The target is a two-component transcriptional regulator from Clostridium, possibly a single domain of it.

Target sequence: MVVERVDESIIEDEVWKYKNIKIDFSTYTFWVDDIGDELTHLNIELLKLFLSSKGKVLTREIIKERIWGEERLINDRNVDFQVWLLRKKLGLTKSELISIRSVGYKLNLRVQ

Starting minibinder sequence: QSIISEEILYQVFDVYSELADEMSPRTLFKKLVELGMEKAEEYGLLEEFSEEEIREELREMIFEGMEDADEELYGDFEDFEELYNQ

Predicted starting complex, target first:
Amino acid sequence: MVVERVDESIIEDEVWKYKNIKIDFSTYTFWVDDIGDELTHLNIELLKLFLSSKGKVLTREIIKERIWGEERLINDRNVDFQVWLLRKKLGLTKSELISIRSVGYKLNLRVQ
Amino acid sequence: QSIISEEILYQVFDVYSELADEMSPRTLFKKLVELGMEKAEEYGLLEEFSEEEIREELREMIFEGMEDADEELYGDFEDFEELYNQ
């Protein structure tokens, strides 16, 4: 068993918490510093994909397949845009939602 | 909160995705800012914000999105002012 003390996010009863961010996946709502707003379905599915991947690098191809399905012609730039939007909405940094050049992205949540 | 809605940005970046290889960075950036202004007017933002306030926010958000989408092409610019005034 590998024990990592770096994952500070918590998903419990459809709620995810990380630093000043709280998300209720069942209501598609989020709060940053207790100021609330809504997330789109795409925002939610992308974040869930990264959380379930436990820090592994997700290629742009896998992200496209998981978020839009195999039968859609989605440009890699659409993936990049959705990652940018997610960072912007949640206040995540490029050191937390990390771009791996020419490959894809990974989520590395920091211990305080 | 940003005064520019996610819906406006989504429409702008759909056009970015289609045109990114067809024109210079400066030309594309300017076109996207103007598209964003057209959408902002359609959504009624000029009733609450000045044109300059909206335009400045659009420039910042569009530049950040373009840089994130293609760091090899846009990462050499420190900000939107450098890209815009080239």

Every structure and binding outcome described here is a computational prediction, not a measurement.

The first variant has aspartate in place of both Met61 and Glu64, in the binder's third helix. Both original residues lie against the target's Trp84; Met61 also touches its Lys88, with which Glu64 forms a salt bridge. What does this do to predicted affinity? It leaves it about unchanged, so the starting design remains the running best. Asp61 takes over the salt bridge and Asp64 hydrogen-bonds to Trp84, perhaps offsetting the lost methionine packing.

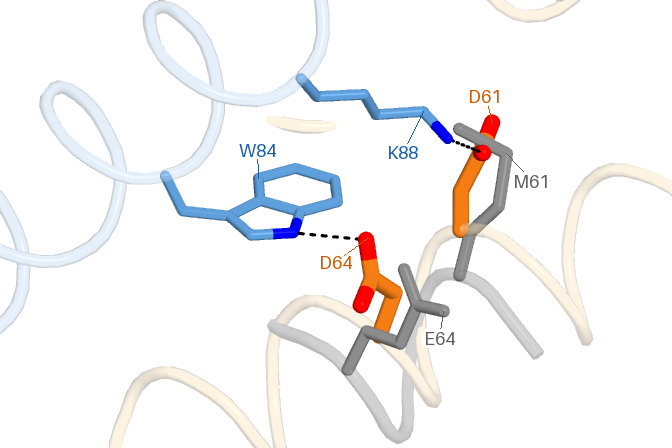
Aspartates at binder positions 61 and 64 beside the target's Trp84 and Lys88, with old side chains gray, new ones orange and target residues blue. The close-ups each come from a single predicted structure, whose polar contacts are dashed; the text goes by what most predictions agree on, which may be fewer bonds.

Now take histidine in place of Tyr16, which rests on the target's Arg77 from the binder's first helix, and methionine in place of Glu64, the partner of the target's Lys88. Is modelled binding tightened or loosened? Loosened, by the look of it. The variant has no reliable placement, so contacts cannot explain the result.

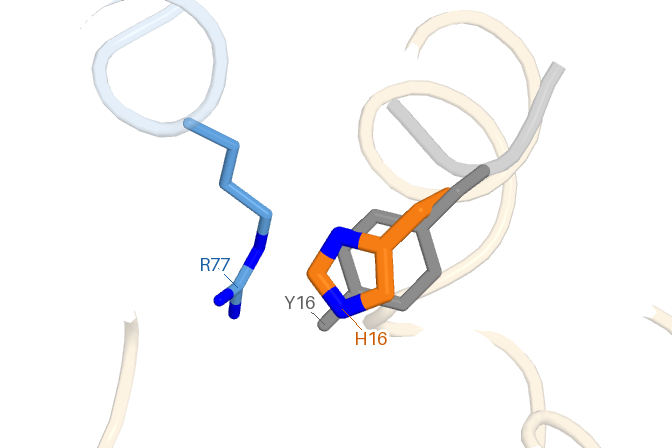
Histidine in place of Tyr16, near the target's Arg77.

Next come glutamine in place of Ser17, a first-helix residue grazing the target's Asn75, Arg77 and Asn78, and asparagine in place of Glu72, a third-helix residue grazing its Arg101. True or false: the pair is predicted to favor binding? False; it disfavors it. The binder's position is again uncertain, and neither mutation can be singled out.

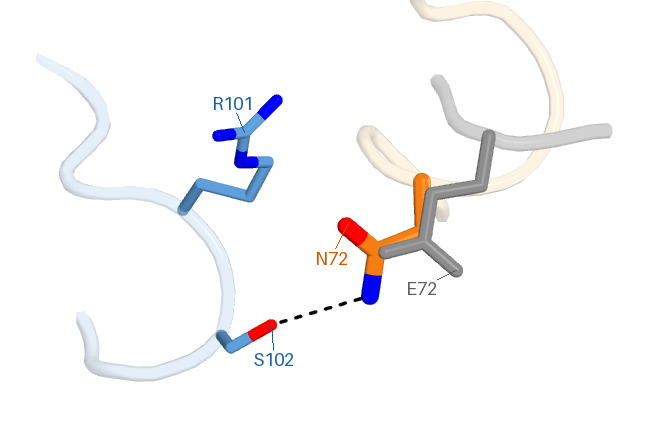
Asparagine in place of Glu72, near the target's Arg101 and Ser102.

Another variant combines methionine in place of Asp14 in the first helix with phenylalanine in place of Gly65 and asparagine in place of Glu72 in the third. The old residues only brush the target's Asn78, Trp84 and Arg101, respectively. Is this a stronger binder than the running best? Yes, predicted to be stronger, and all three mutations carry forward.

Phe65 lies against the target's Phe81 and Trp84, while Met14 and Asn72 make little contact. The binder's Phe13 also reaches the target's Arg77 and Asn78, and Ser17 hydrogen-bonds to its Asn75. Covering aromatic surface with a ring plausibly helps, though the mutations are not tested separately.

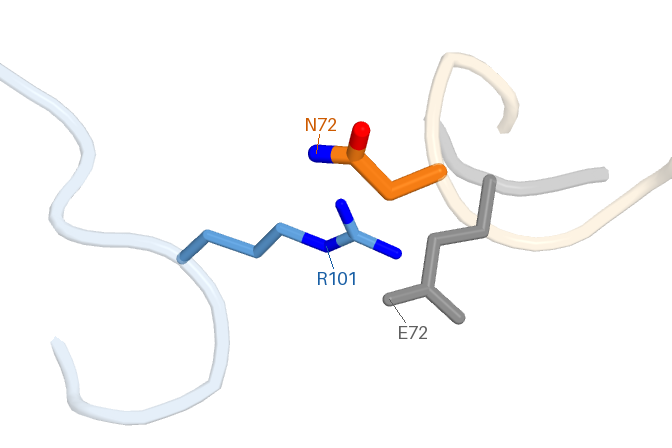
Asparagine in place of Glu72, with the target's Arg101.

Consider glycine in place of that Phe65, plus phenylalanine in place of nearby Asp68, which touches the target's Trp84 and forms salt bridges with its Arg87 and Lys94. Does this improve predicted binding? No, it makes it worse. Phe68 spreads over the target's Asp80, Val83, Trp84, Arg87 and Tyr105, but this apparently cannot repay the lost salt bridges and the vacancy at position 65.

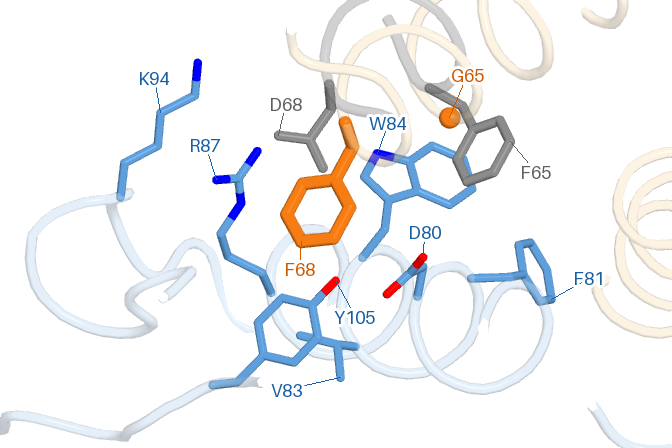
Phenylalanine in place of Asp68 and glycine in place of Phe65, among target residues including Phe81, Trp84, Arg87 and Lys94.

What verdict would you give tyrosine in place of Ser17, which hydrogen-bonds to the target's Asn75, together with aspartate in place of Glu64, which contacts its Trp84 and Lys88? Favorable; predicted binding goes up, and both are kept.

The binder shifts. Tyr17 and Met14 now lie against the target's Arg77, which Phe13 and Tyr16 leave, and Tyr10 hydrogen-bonds to its Asn78. Asp64 keeps the Lys88 salt bridge and adds a hydrogen bond to Trp84. Aromatic rings suit arginine's flat charged group, but either mutation may be responsible.

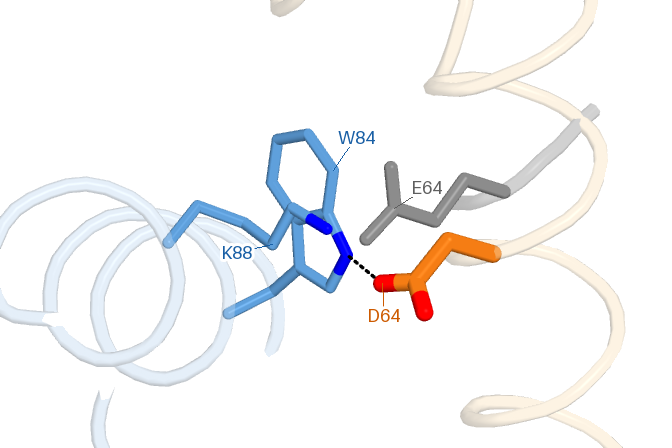
Aspartate in place of Glu64, beside the target's Trp84 and Lys88.

In the binder's first helix, Glu6 touches the target's Leu85 and pairs with its Lys89, while Leu9 sits on its Phe81 and Trp84. What do proline in place of Glu6 and valine in place of Leu9 do to predicted affinity? They lower it sharply. Val9 still reaches both rings, but Pro6 has no lasting contact. Losing the salt bridge may matter, and both new residues are poorer helix formers.

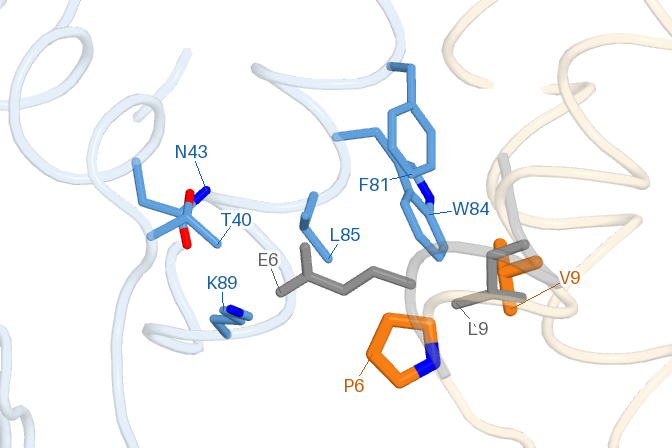
Proline in place of Glu6 and valine in place of Leu9, near the target's Phe81, Trp84, Leu85 and Lys89.

Try histidine in place of Phe65, currently against the target's Trp84, and serine in place of Glu71, which skims its Arg101 from the same helix. Is modelled binding tightened or loosened? Loosened, it seems. His65 meets the target's Asp80 and Trp84, and Ser71 makes a backbone hydrogen bond with Arg101. However, the first helix loses contacts with the target's Arg77, Asn78 and Phe81. A more polar ring may seat the binder less well.

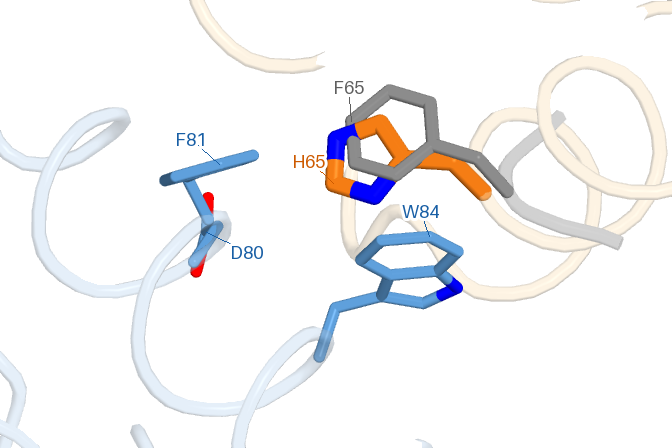
Histidine in place of Phe65, with the target's Asp80, Phe81 and Trp84.

The binder's Phe13 lies on the target's Phe81 and Trp84. True or false: leucine in place of Phe13 is expected to favor binding? True, and it joins the running best. Leu13 touches the same rings, so the contacts do not explain the gain; a smaller hydrophobic side chain may simply fit better.

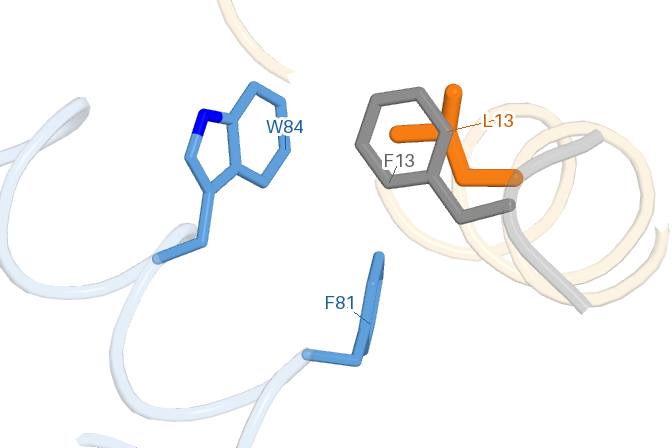
Leucine in place of Phe13, beside the target's Phe81 and Trp84.

One helical turn away, Leu9 shares those target rings. Is the variant with arginine in place of Leu9 a stronger binder? No, it is predicted to be much weaker. Arg9 keeps Trp84 but loses Phe81, and the binder's Met61 leaves the target's Lys88. A positive charge probably sits badly on a hydrophobic patch bordered by lysines.

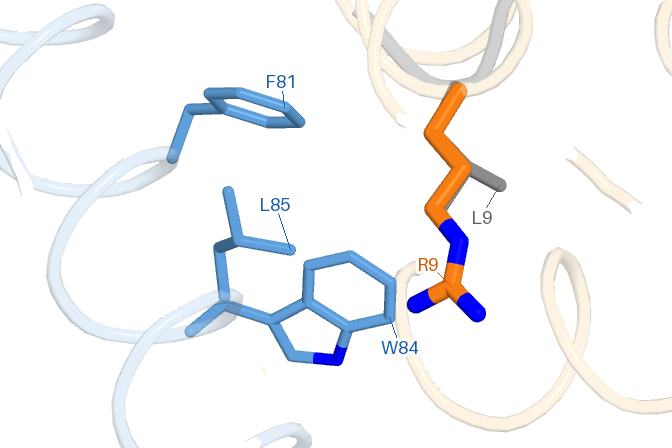
Arginine in place of Leu9, near the target's Phe81, Trp84 and Leu85.

Does methionine in place of Glu6, the residue that touches the target's Leu85 and pairs with its Lys89, improve predicted binding? No, it makes it far worse. Met6 retains Leu85 but cannot form the salt bridge; the binder shifts, and Leu9 loses the target's Phe81. As with proline, the result suggests that the negative charge anchors this end of the helix.

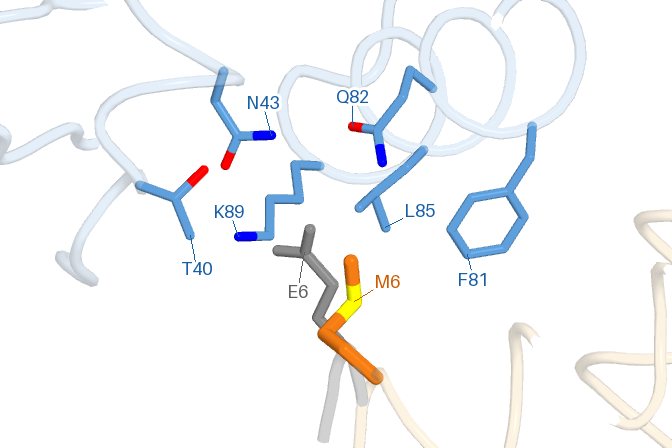
Methionine in place of Glu6, among target residues including Leu85 and Lys89.

What verdict would you give lysine in place of Gln1, at the binder's tip and just brushing the target's Ile35 and Asp37, with tyrosine in place of Phe65, which rests on its Trp84? Unfavorable; predicted binding goes down. Lys1 finds no stable partner, Tyr65 touches the target's Phe81 and Trp84, and Met14 moves from its Arg77 to Phe81. The added hydroxyl may be unwelcome, although the lysine could also be the cause.

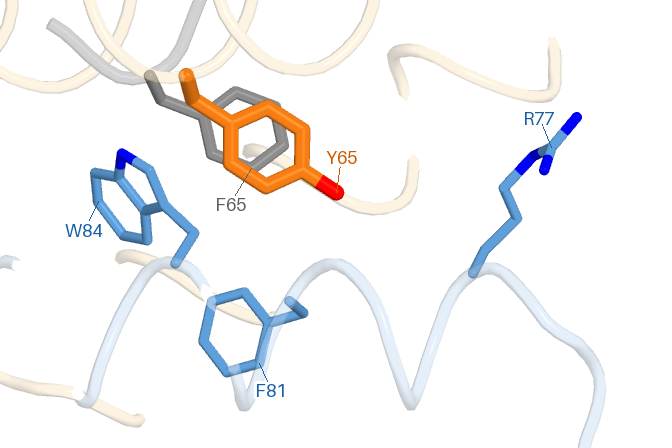
Tyrosine in place of Phe65, with the target's Arg77, Phe81 and Trp84.

Late in the binder's third helix, Leu73 makes no consistent target contact. What does tyrosine in place of Leu73 do to predicted affinity? It leaves it roughly unchanged, and the mutation is not kept. Tyr73 packs against and hydrogen-bonds to the target's Arg60 and Asp80, and its neighbors gain hydrogen bonds too. Such bonds at the rim may do little more than replace bonds to water.

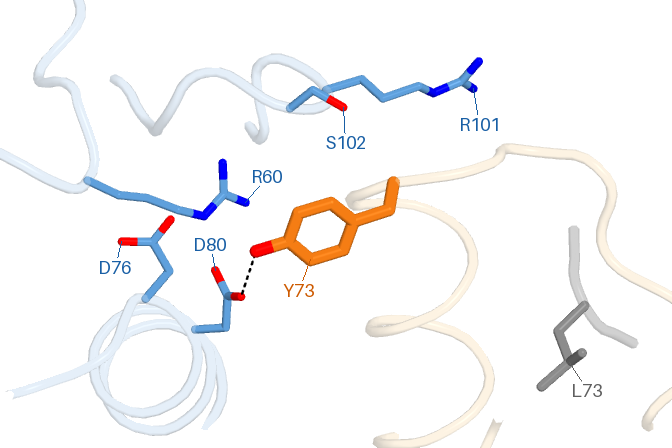
Tyrosine in place of Leu73 near the target's Arg60 and Asp80, with the old binder laid onto the new pose.

With valine in place of Leu9, on the target's Phe81 and Trp84, and isoleucine in place of Met14, on its Arg77, is modelled binding tightened or loosened? Loosened greatly, by the look of it. No trustworthy pose emerges to show why. Both new side chains branch close to the backbone, which could unsettle the first helix.

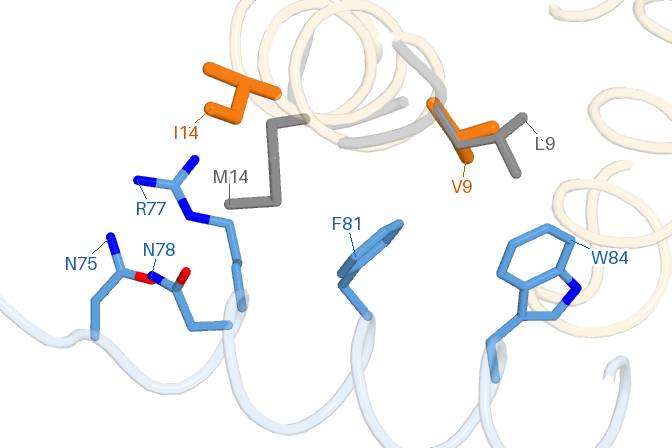
Valine in place of Leu9 and isoleucine in place of Met14, laid onto the earlier design's pose near the target's Arg77, Phe81 and Trp84.

Now take alanine in place of Leu28, in the binder's second helix and without steady target contact, and aspartate in place of Met61, which touches the target's Trp84 and Lys88. True or false: the pair is predicted to favor binding? True, and both carry forward.

Asp61 keeps both contacts and adds a salt bridge with Lys88, while Met14 gains the target's Asn78 and Phe81, and Phe65 regains Phe81. The charge pairing looks helpful, but Asp61 belonged to a neutral variant earlier, so the surrounding sequence or an indirect effect of Ala28 may matter.

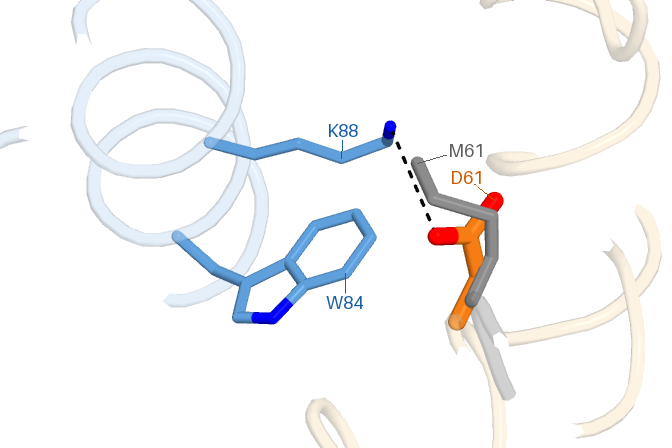
Aspartate in place of Met61, beside the target's Trp84 and Lys88.

Is the variant with phenylalanine in place of Leu13, on the target's Phe81 and Trp84, and methionine in place of Glu60, a third-helix residue with no regular target contact, a stronger binder? No, it is predicted to be far weaker. Phe13 reaches both rings and Met60 stays unengaged, while Met14 loses the target's Asn78 and Phe65 its Phe81. Crowding by the larger residue would fit the earlier gain from leucine, though Met60 may contribute.

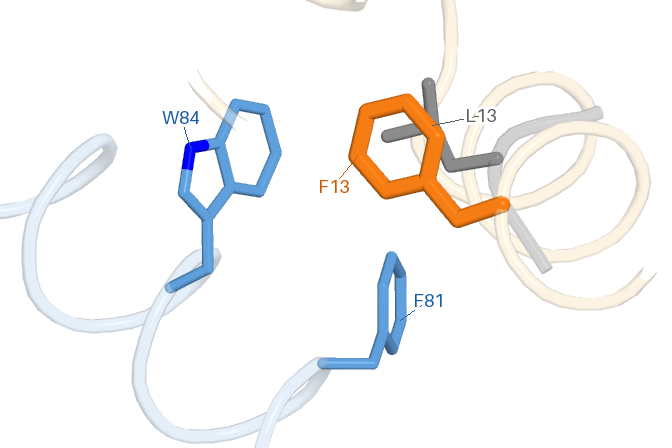
Phenylalanine in place of Leu13, beside the target's Phe81 and Trp84.

The best design overall carries Leu13, Met14, Tyr17, Ala28, Asp61, Asp64, Phe65 and Asn72. It is predicted to bind far better than the start, with a confidently modelled interface.

Final sequence: QSIISEEILYQVLMVYYELADEMSPRTAFKKLVELGMEKAEEYGLLEEFSEEEIREELREDIFDFMEDADENLYGDFEDFEELYNQ

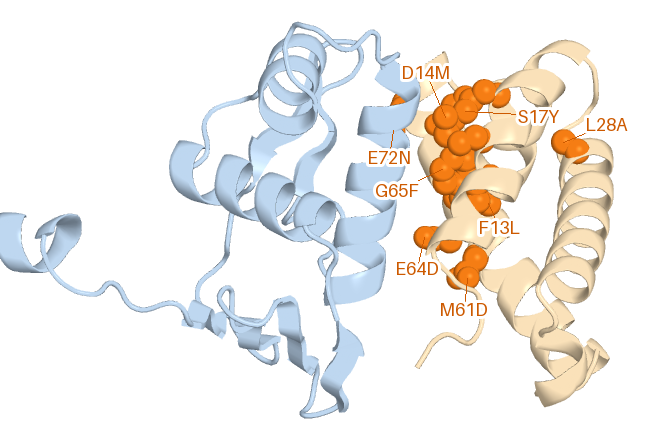
The final complex, with the target pale blue, the binder pale orange and side chains that differ from the start as orange spheres.

The predictions favor a binder that covers the target's Phe81 and Trp84 with well-fitted hydrophobic side chains: leucine at binder positions 9 and 13, and phenylalanine at 65. Alongside, the binder's Tyr10 hydrogen-bonds to the target's Asn78, and Met14 and Tyr17 lie against its Arg77. Around this core they favor acidic residues facing the target's positive charges: Glu6 for Lys89, Asp61 for Lys88, and Asp68 for Arg87 and Lys94, with Asp64 hydrogen-bonding to Trp84.

The clearest things to avoid are losing the acid at binder position 6, arginine at 9 and phenylalanine at 13. Valine at 9, and glycine or more polar rings at 65, also look unfavorable, though each appears only with other mutations. Extra hydrogen bonds at the rim, as with Tyr73, need not improve predicted binding.